The target is a CheW-like domain-containing protein from Gammaproteobacteria.

Target sequence: MAAGPVAGAHQPRRTVRMADALESLNGLIVPLAEQPLLLPNVAVAELVGYRLTQPAEQGPDWFLGWTRWREQQVPLIDPERLLQQKPLTTERPAPRVLVLNALGRHAGLGFIGLRVYGIPRSRKVLRGEIETAGPASTYVQQPVHLAEESQALLIPDLLAIEQSLVEAGLVNARA

Starting binder sequence: MSEELKEIVKKAWKRWLGGDLPAGEEQEAFNEFKEELKKQGYSEDEINEVTFELVYEFERWIWQ

Co-folded model of the target and the binder:
């Protein structure tokens, strides 16, 4: 028996119980200038139009300033600068803000905005396909390879990003 | 985390993070689920705790 171990291209390799439920996860691939990000779908609050209400006067070079979202001031970040990627060399479409849920529960920091130039795409991630693609770094929890994806994806360290904003005092003093 | 919030996390995990869902559409429904929790009186901190657990489970999953 040659064992056709995988029956079809669209089926999971196996079913896993809830206690073993980490057979697959719903992710989002967020395009950047070089290597895209991989985020869990639930990290994203909304994709909205670009708005920079208060440009940065101080702070790290990846901090763009503040955007207003749902009556809140949200810090807006340039992820290409944050991750030291080269800027895109061609004319870009109109930018957007990908609003992420902040995780660290710091007062005044409920959400973080990323300036993006594309629409995130959904990608179900299977455990068996994940391979490490390099070491962690300051804001990258893990680079990974996924099957059929030609580029490594960066899993950002969202808590580290949040901590840097807090340490720089870049939190909303009022809700 | 309260037992009530733990049950909410288990539900959301099965529905949003680990389920077979069409691309893109579930993001909007998950956001509306969070807004519904807000209408039910859960605090922003409680809702963020639910979201944190789902994102943390993704990160734990990557670590193996």
């Amino acid at each position: 028996m040659a064992a056709g171990p995988v029956a079809g291209a669209h089926q999971p390799r196996r079913t896993v119980r809830m206690a073993d439920a980490l057979e697959s996860l719903n992710g989002l691939i967020v395009p950047l200038a070089e290597q895209p990000l991989l985020l869990p779908n639930v990290a994203v609050a909304e994709l909205v139009g670009y708005r920079l209400t208060q440009p940065a006067e101080q702070g790290p070079d990846w901090f763009l300033g503040w955007t207003r979202w749902r009556e809140q001031q949200v810090p807006l970040i340039d992820p290409e600068r944050l991750l030291q990627q080269k800027p895109l060399t061609t004319e870009r479409p109109a930018p957007r803000v990908l609003v992420l849920n902040a995780l660290g529960r710091h007062a005044g920091l409920g959400f973080i905005g990323l300036r993006v130039y594309g629409i995130p795409r959904s990608r179900k991630v299977l455990r068996g396909e994940i391979e490490t693609a390099g070491p962690a770094s300051t804001y990258v929890q893990q680079p990974v390879h996924l099957a059929e994806e030609s580029q490594a994806l960066l899993i950002p360290d969202l808590l580290a990003i949040e901590q840097s904003l807090v340490e720089a005092g870049l939190v909303n003093a009022r809700a | 985390m309260s037992e009530e919030l733990k049950e909410i996390v288990k539900k959301a995990w099965k529905r949003w993070l680990g389920g077979d869902l069409p691309a893109g559409e579930e993001q909007e429904a998950f956001n509306e689920f969070k807004e519904e929790l807000k209408k039910q009186g859960y605090s922003e901190d409680e809702i963020n705790e639910v979201t944190f657990e789902l994102v943390y489970e993704f990160e734990r999953w990557i670590w193996q």

All structures and outcomes here are computed predictions, with no binding measurements behind them.

## Design 1

The starting binder, the first template, receives Gly19Asn, Phe30Val and Asn48Met. Its Gly19 backbone hydrogen-bonds to target Asn26, Phe30 rests on target Val42, and Asn48 grazes target Ala102. Predicted affinity is lower, and the edits are dropped. No reliable binding pose emerges. Lost loop flexibility or reduced nonpolar bulk could be responsible, but no edit is isolated.

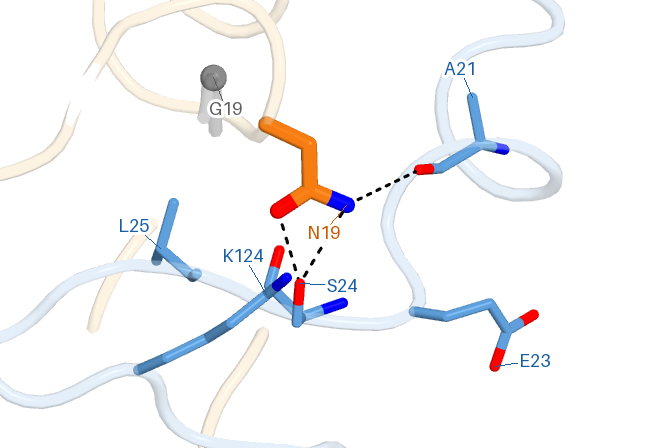
Gly19Asn, with the old residue gray, the new one orange, and target residues including Ser24, Leu25 and Lys124 blue. The close-ups each come from a single predicted structure, whose polar contacts are dashed; the text follows the consensus of the predictions, so the two can differ.

## Design 2

Leu17Tyr replaces a first-helix residue that contacts target Leu25 and shares a backbone hydrogen bond with target Asn26. Predicted affinity is about the same, so the template stays. Tyrosine keeps both interactions and reaches target Pro40, while binder Trp61 loses target Leu126, perhaps cancelling the gain.

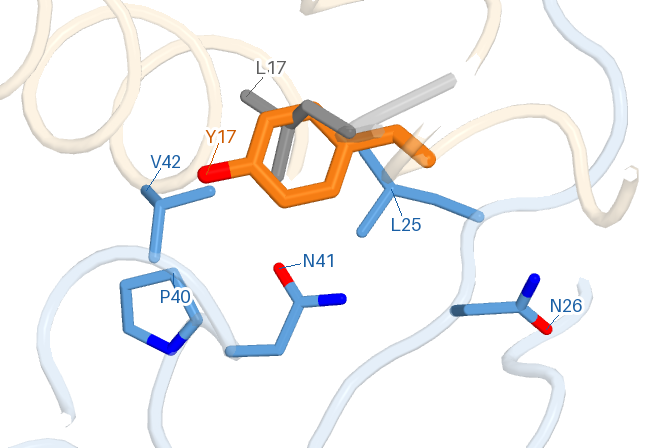
Leu17Tyr with target Leu25, Asn26 and Pro40.

## Design 3

Trp16Phe changes the neighboring residue, whose backbone hydrogen-bonds to target Asn26 and Asn41. With higher predicted affinity, this design becomes the template. Phenylalanine makes the same bonds, while binder Thr51 and Trp61 lose target Asn101 and Leu126, respectively. These contacts do not explain the improvement.

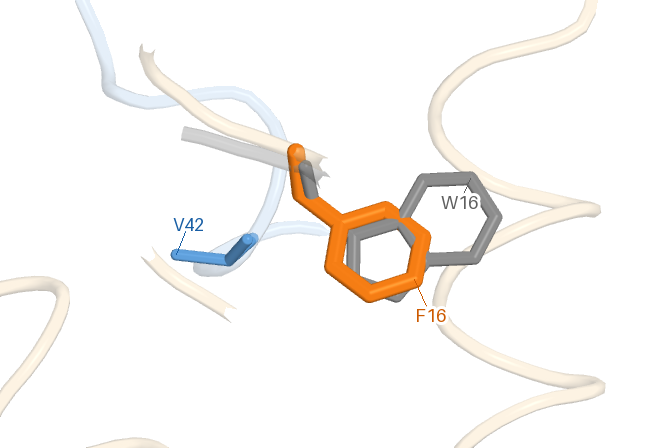
Trp16Phe beside target Val42.

## Design 4

Arg60Met removes a positive charge in the binder's third helix that sits near target Arg14. Predicted affinity hardly moves, and Arg60 stays. Methionine finds no lasting partner, though binder Trp61 regains target Leu126. Any repulsion between the arginines appears to cost little.

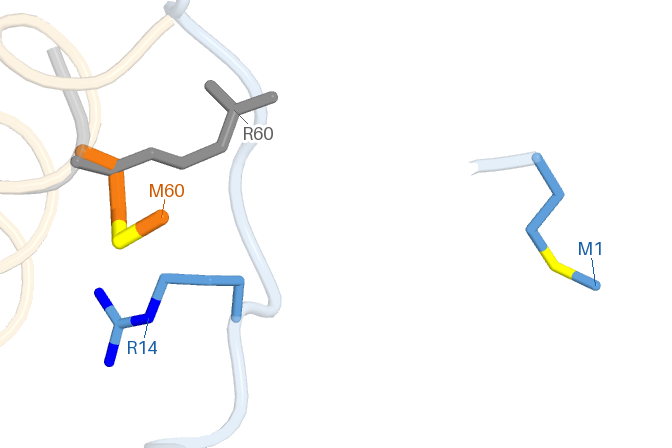
Arg60Met with target Met1 and Arg14.

## Design 5

Val55Ala shortens a third-helix side chain lying against target Pro40, Ala43 and Leu103. Predicted affinity is far lower, so valine remains. The binder can no longer be placed with confidence. Alanine's single methyl group probably leaves a gap over this nonpolar patch.

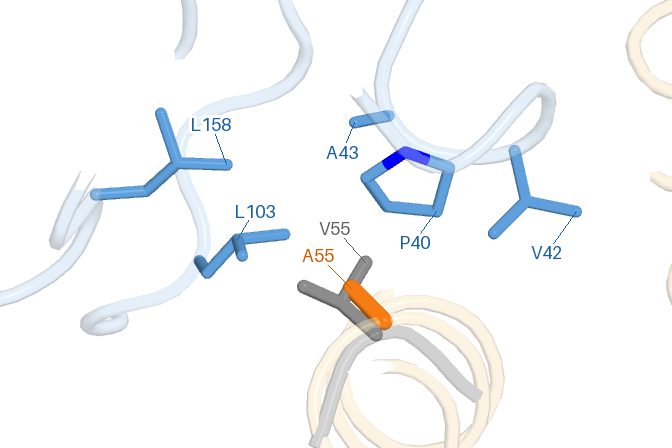
Val55Ala among target Pro40, Val42, Ala43 and Leu103.

## Design 6

This design combines Gly19Ile, Phe30Ile and Glu57Ala. In the template, the Gly19 backbone bonds to target Asn26, Phe30 contacts target Val42, and Glu57 touches target Met18. The result is much lower predicted affinity, and nothing carries forward. The pose is uncertain. As in design 1, both Gly19 and Phe30 are replaced, suggesting that at least one matters without showing which.

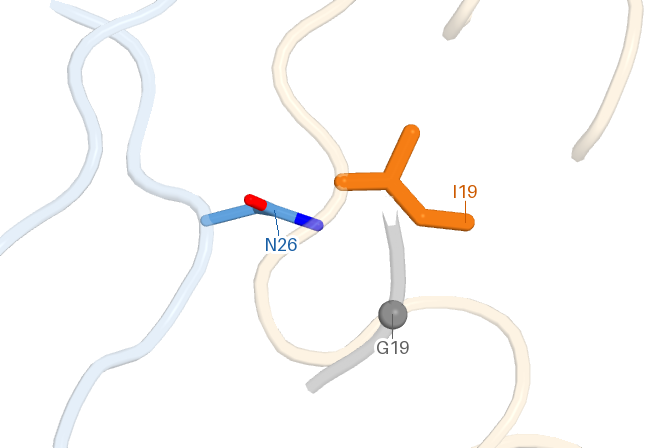
Gly19Ile near target Asn26, with the variant laid onto the template's pose.

## Design 7

Gln27Ile swaps a polar second-helix residue touching target Val44 for a branched hydrocarbon. Predicted affinity is far higher, making this the new template. Isoleucine keeps that contact and adds target Leu28 and Ala45, while binder Trp61 recovers target Leu126. It likely covers the nonpolar surface without the cost of taking a glutamine amide out of water.

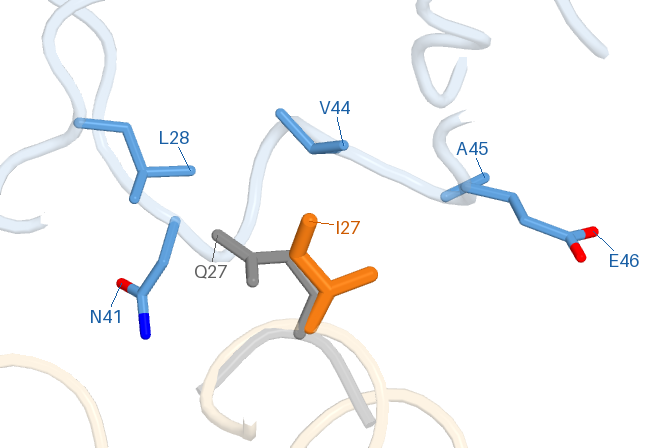
Gln27Ile with target Leu28, Val44 and Ala45.

## Design 8

Trp61Phe shrinks an aromatic side chain near the binder's C-terminus that spans target Glu23 to Leu25 and Val125 to Arg127. Predicted affinity comes out lower, and tryptophan stays. Phenylalanine touches the same residues plus target Ile130, while binder Trp63 loses target Gln142. The broader indole may fill the site better, although the contacts alone do not establish this.

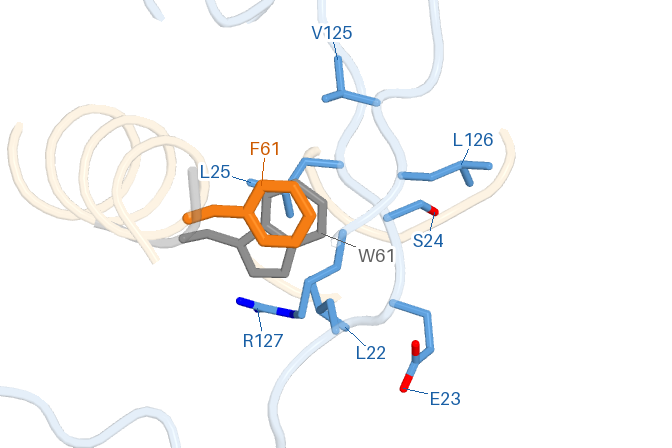
Trp61Phe near target Leu25, Val125 and Arg127, with the old binder laid onto the new pose.

## Design 9

Leu54Asp, Trp61Ser and Ile62Phe all fall in the third helix. Binder Leu54 contacts target Val42, Trp61 spans the two stretches just described, and Ile62 meets target Ile130 and Ile155. Far lower predicted affinity leaves the template unchanged. No dependable pose is found. A charge facing valine and the loss of a large ring are both plausible causes, but the three effects cannot be separated.

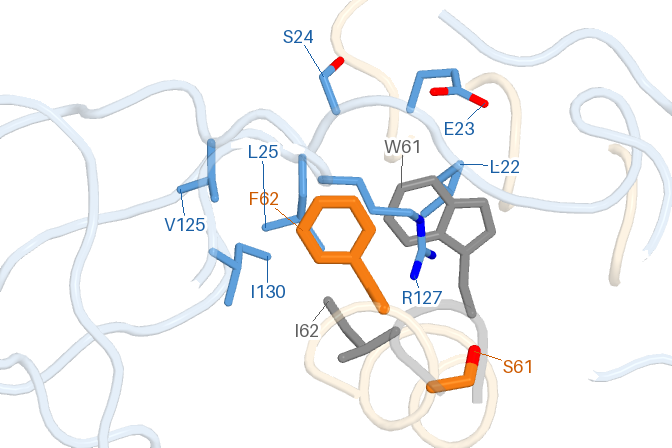
Ile62Phe and Trp61Ser with target Leu25, Val125, Arg127 and Ile130.

## Design 10

Trp63Lys replaces the binder's penultimate residue, which lies against target Thr132 and Gln142. Predicted affinity is higher, and the edit joins the template. Lysine hydrogen-bonds to target Gln141, although binder Trp61 loses target Leu126. A flexible side chain ending in an amine may suit this polar surface better than a bulky ring.

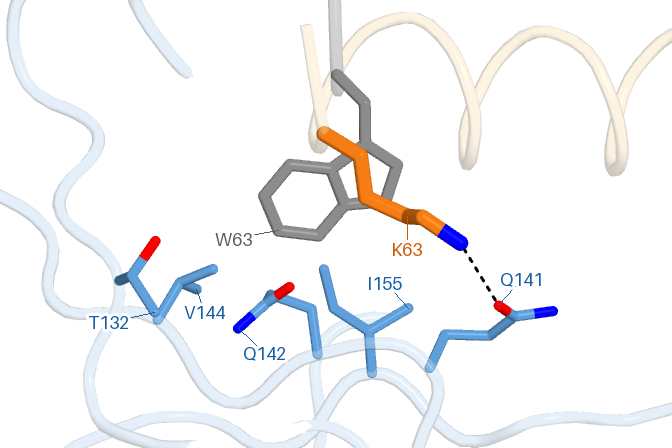
Trp63Lys with target Thr132, Gln141 and Gln142.

## Design 11

Trp13Ala, Asn48Arg and Phe52Arg come together. Binder Trp13 covers target Met18, Leu22 and Leu25, Asn48 has no consistent partner, and Phe52 contacts target Leu103 and Leu159. The combination has higher predicted affinity, and all three edits are kept.

Ala13 only brushes target Met18 and Leu22. Arg48 lies along target Ala102 to Gly104 and hydrogen-bonds to the backbone of target Gly104, His106 and Leu109. Arg52 retains phenylalanine's contacts and bonds to the target Leu103 backbone, despite the like charge of target Arg105 nearby. Binder Tyr56 gains target Leu159 and binder Trp61 gains target Ala19 and Leu126, while binder Glu49 loses its salt bridge to target Arg105. Arginine's ability to donate hydrogen bonds to loop carbonyls may explain the result, but no single edit can be credited.

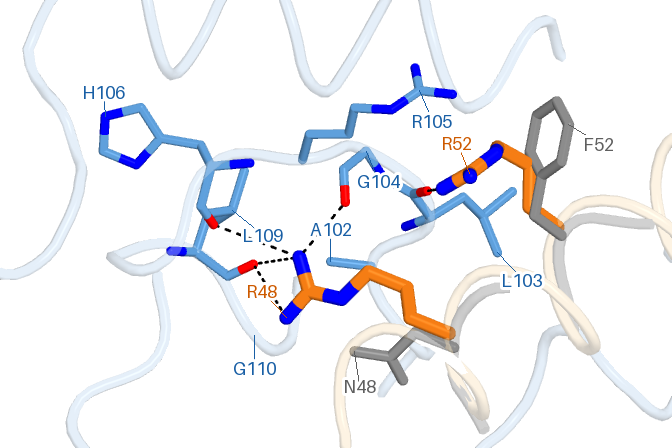
Phe52Arg and Asn48Arg with target Ala102 through His106 and Leu109.

## Design 12

Gly18Ser adds a side chain at the end of the first helix, where glycine skims target Leu22, Ser24 and Asn26. Predicted affinity is essentially unchanged, and glycine stays. Serine only grazes these residues and target Leu25. Binder Phe58 gains target Gly27, but binder Phe16 and Leu17 each lose a bond to target Asn26, and binder Asp20 loses its salt bridge to target Lys124. Why these losses cost so little is unclear.

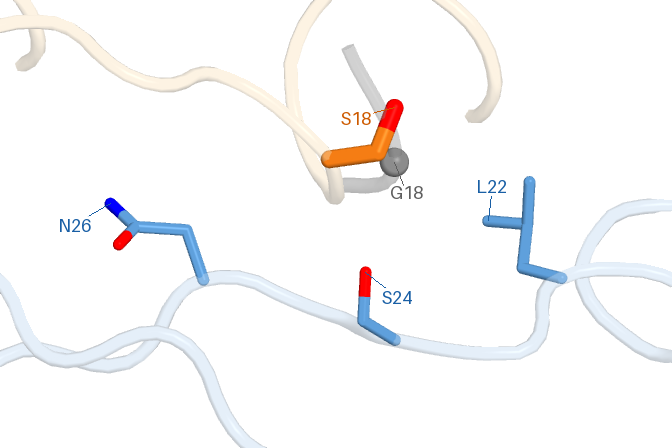
Gly18Ser with target Leu22, Ser24 and Asn26.

## Design 13

Ala23Phe enlarges a binder loop residue in faint contact with target Ser122. Predicted affinity remains similar, so the template holds. The ring reaches target Leu28, Leu47, Ile119 and Pro120, and new hydrogen bonds form to target Ser122, Asn41 and Asn26. However, the polar interactions lost in design 12 disappear here too, possibly offsetting the gains.

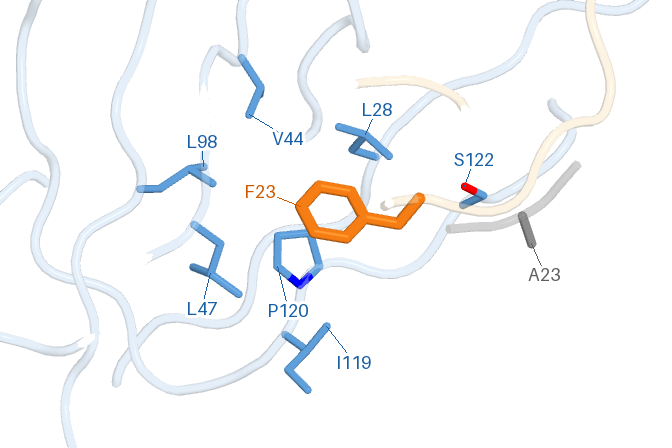
Ala23Phe near target Leu28, Leu47, Ile119 and Pro120, with the old binder laid onto the new pose.

## Design 14

Glu57Ser trims a third-helix residue touching target Met18. There is little change in predicted affinity, and the edit is not kept. Serine just reaches target Val16 and Ala19, and binder Ile62 loses target Ile130. The glutamate's contact seems dispensable.

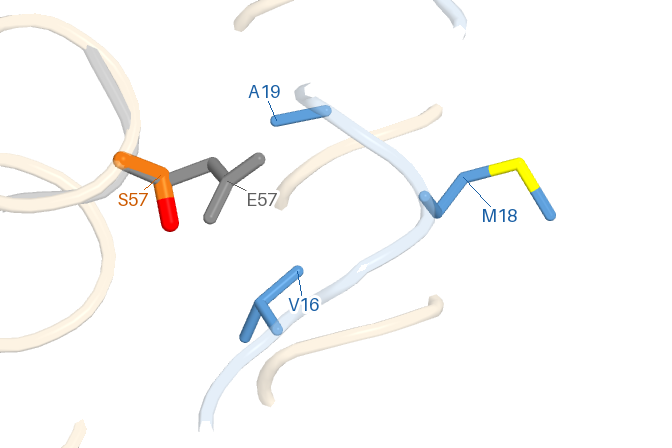
Glu57Ser with target Val16, Met18 and Ala19.

## Design 15

Glu59Asn alters a third-helix residue that both touches and hydrogen-bonds to target Gln141. Predicted affinity stays about level, and Glu59 remains. Asparagine keeps the contact without the bond, while binder Leu17 loses target Leu25. The bond may be worth little because water competes for it.

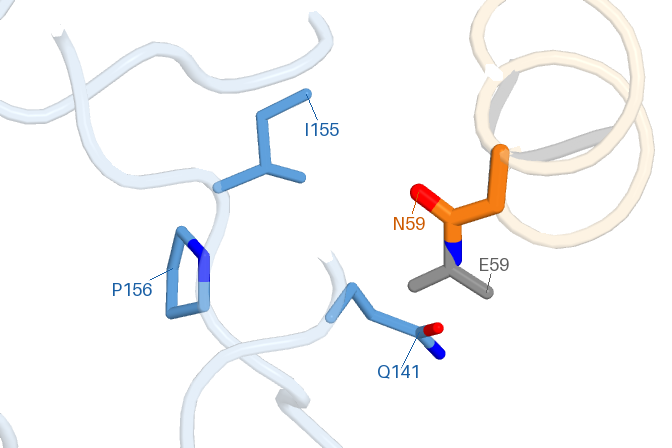
Glu59Asn with target Gln141, Ile155 and Pro156.

## Design 16

Phe16Trp, Phe30Thr and Leu54Arg replace binder residues that all contact target Val42, with the Phe16 backbone also bonding to target Asn26. Predicted affinity is much lower, and the edits are discarded. All three still touch Val42, and contacts appear elsewhere with target Arg121, Asn41 and Val42. However, binder positions 16 and 17 each lose a bond to target Asn26, and binder Ile27 loses target Ala45. Surrounding a valine with polar and charged groups is probably costly, and reversing design 3 may contribute.

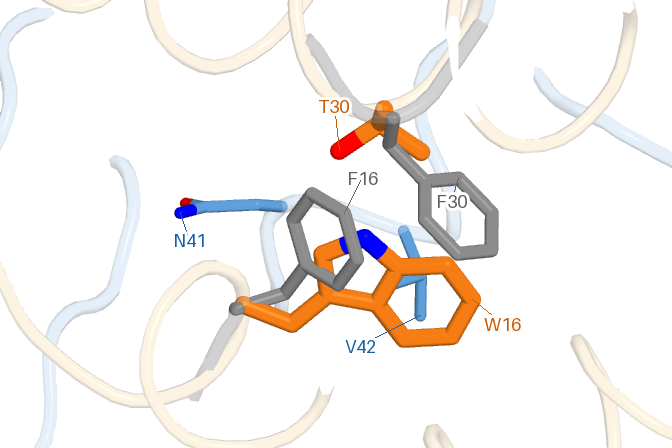
Phe16Trp and Phe30Thr with target Asn41 and Val42.

## What the predictions favor

Design 11 ranks best, with far higher predicted affinity than the start and a confidently modelled interface. It carries Trp13Ala, Trp16Phe, Gln27Ile, Asn48Arg, Phe52Arg and Trp63Lys.

Final binder sequence: MSEELKEIVKKAAKRFLGGDLPAGEEIEAFNEFKEELKKQGYSEDEIREVTRELVYEFERWIKQ

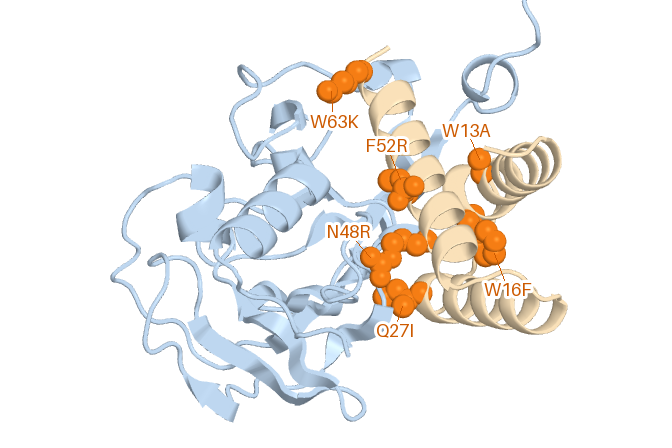
The final complex, with the target pale blue, the binder pale orange, and side chains that differ from the start as orange spheres.

The predictions favor a nonpolar center. Single edits support branched hydrophobic side chains at binder position 27, facing target Leu28, Val44 and Ala45, and at 55, facing target Pro40 and Leu103. Among the aromatics tried, phenylalanine is preferred at binder position 16 and tryptophan at 61. Binder Phe30 and Leu54 cover target Val42, though the case for keeping them, and binder Gly19, rests on combined edits.

Around this center, hydrogen-bond donors fare well: binder Lys63 beside target Gln141, and binder Arg48 and Arg52, tested only together with Ala13, along the target's Leu103 loop. The single edits at binder positions 17, 18, 23, 57, 59 and 60 make little difference, even when they add contacts. The predictions argue against shrinking binder Val55 or Trp61 and, less directly, against placing charged side chains on target Val42.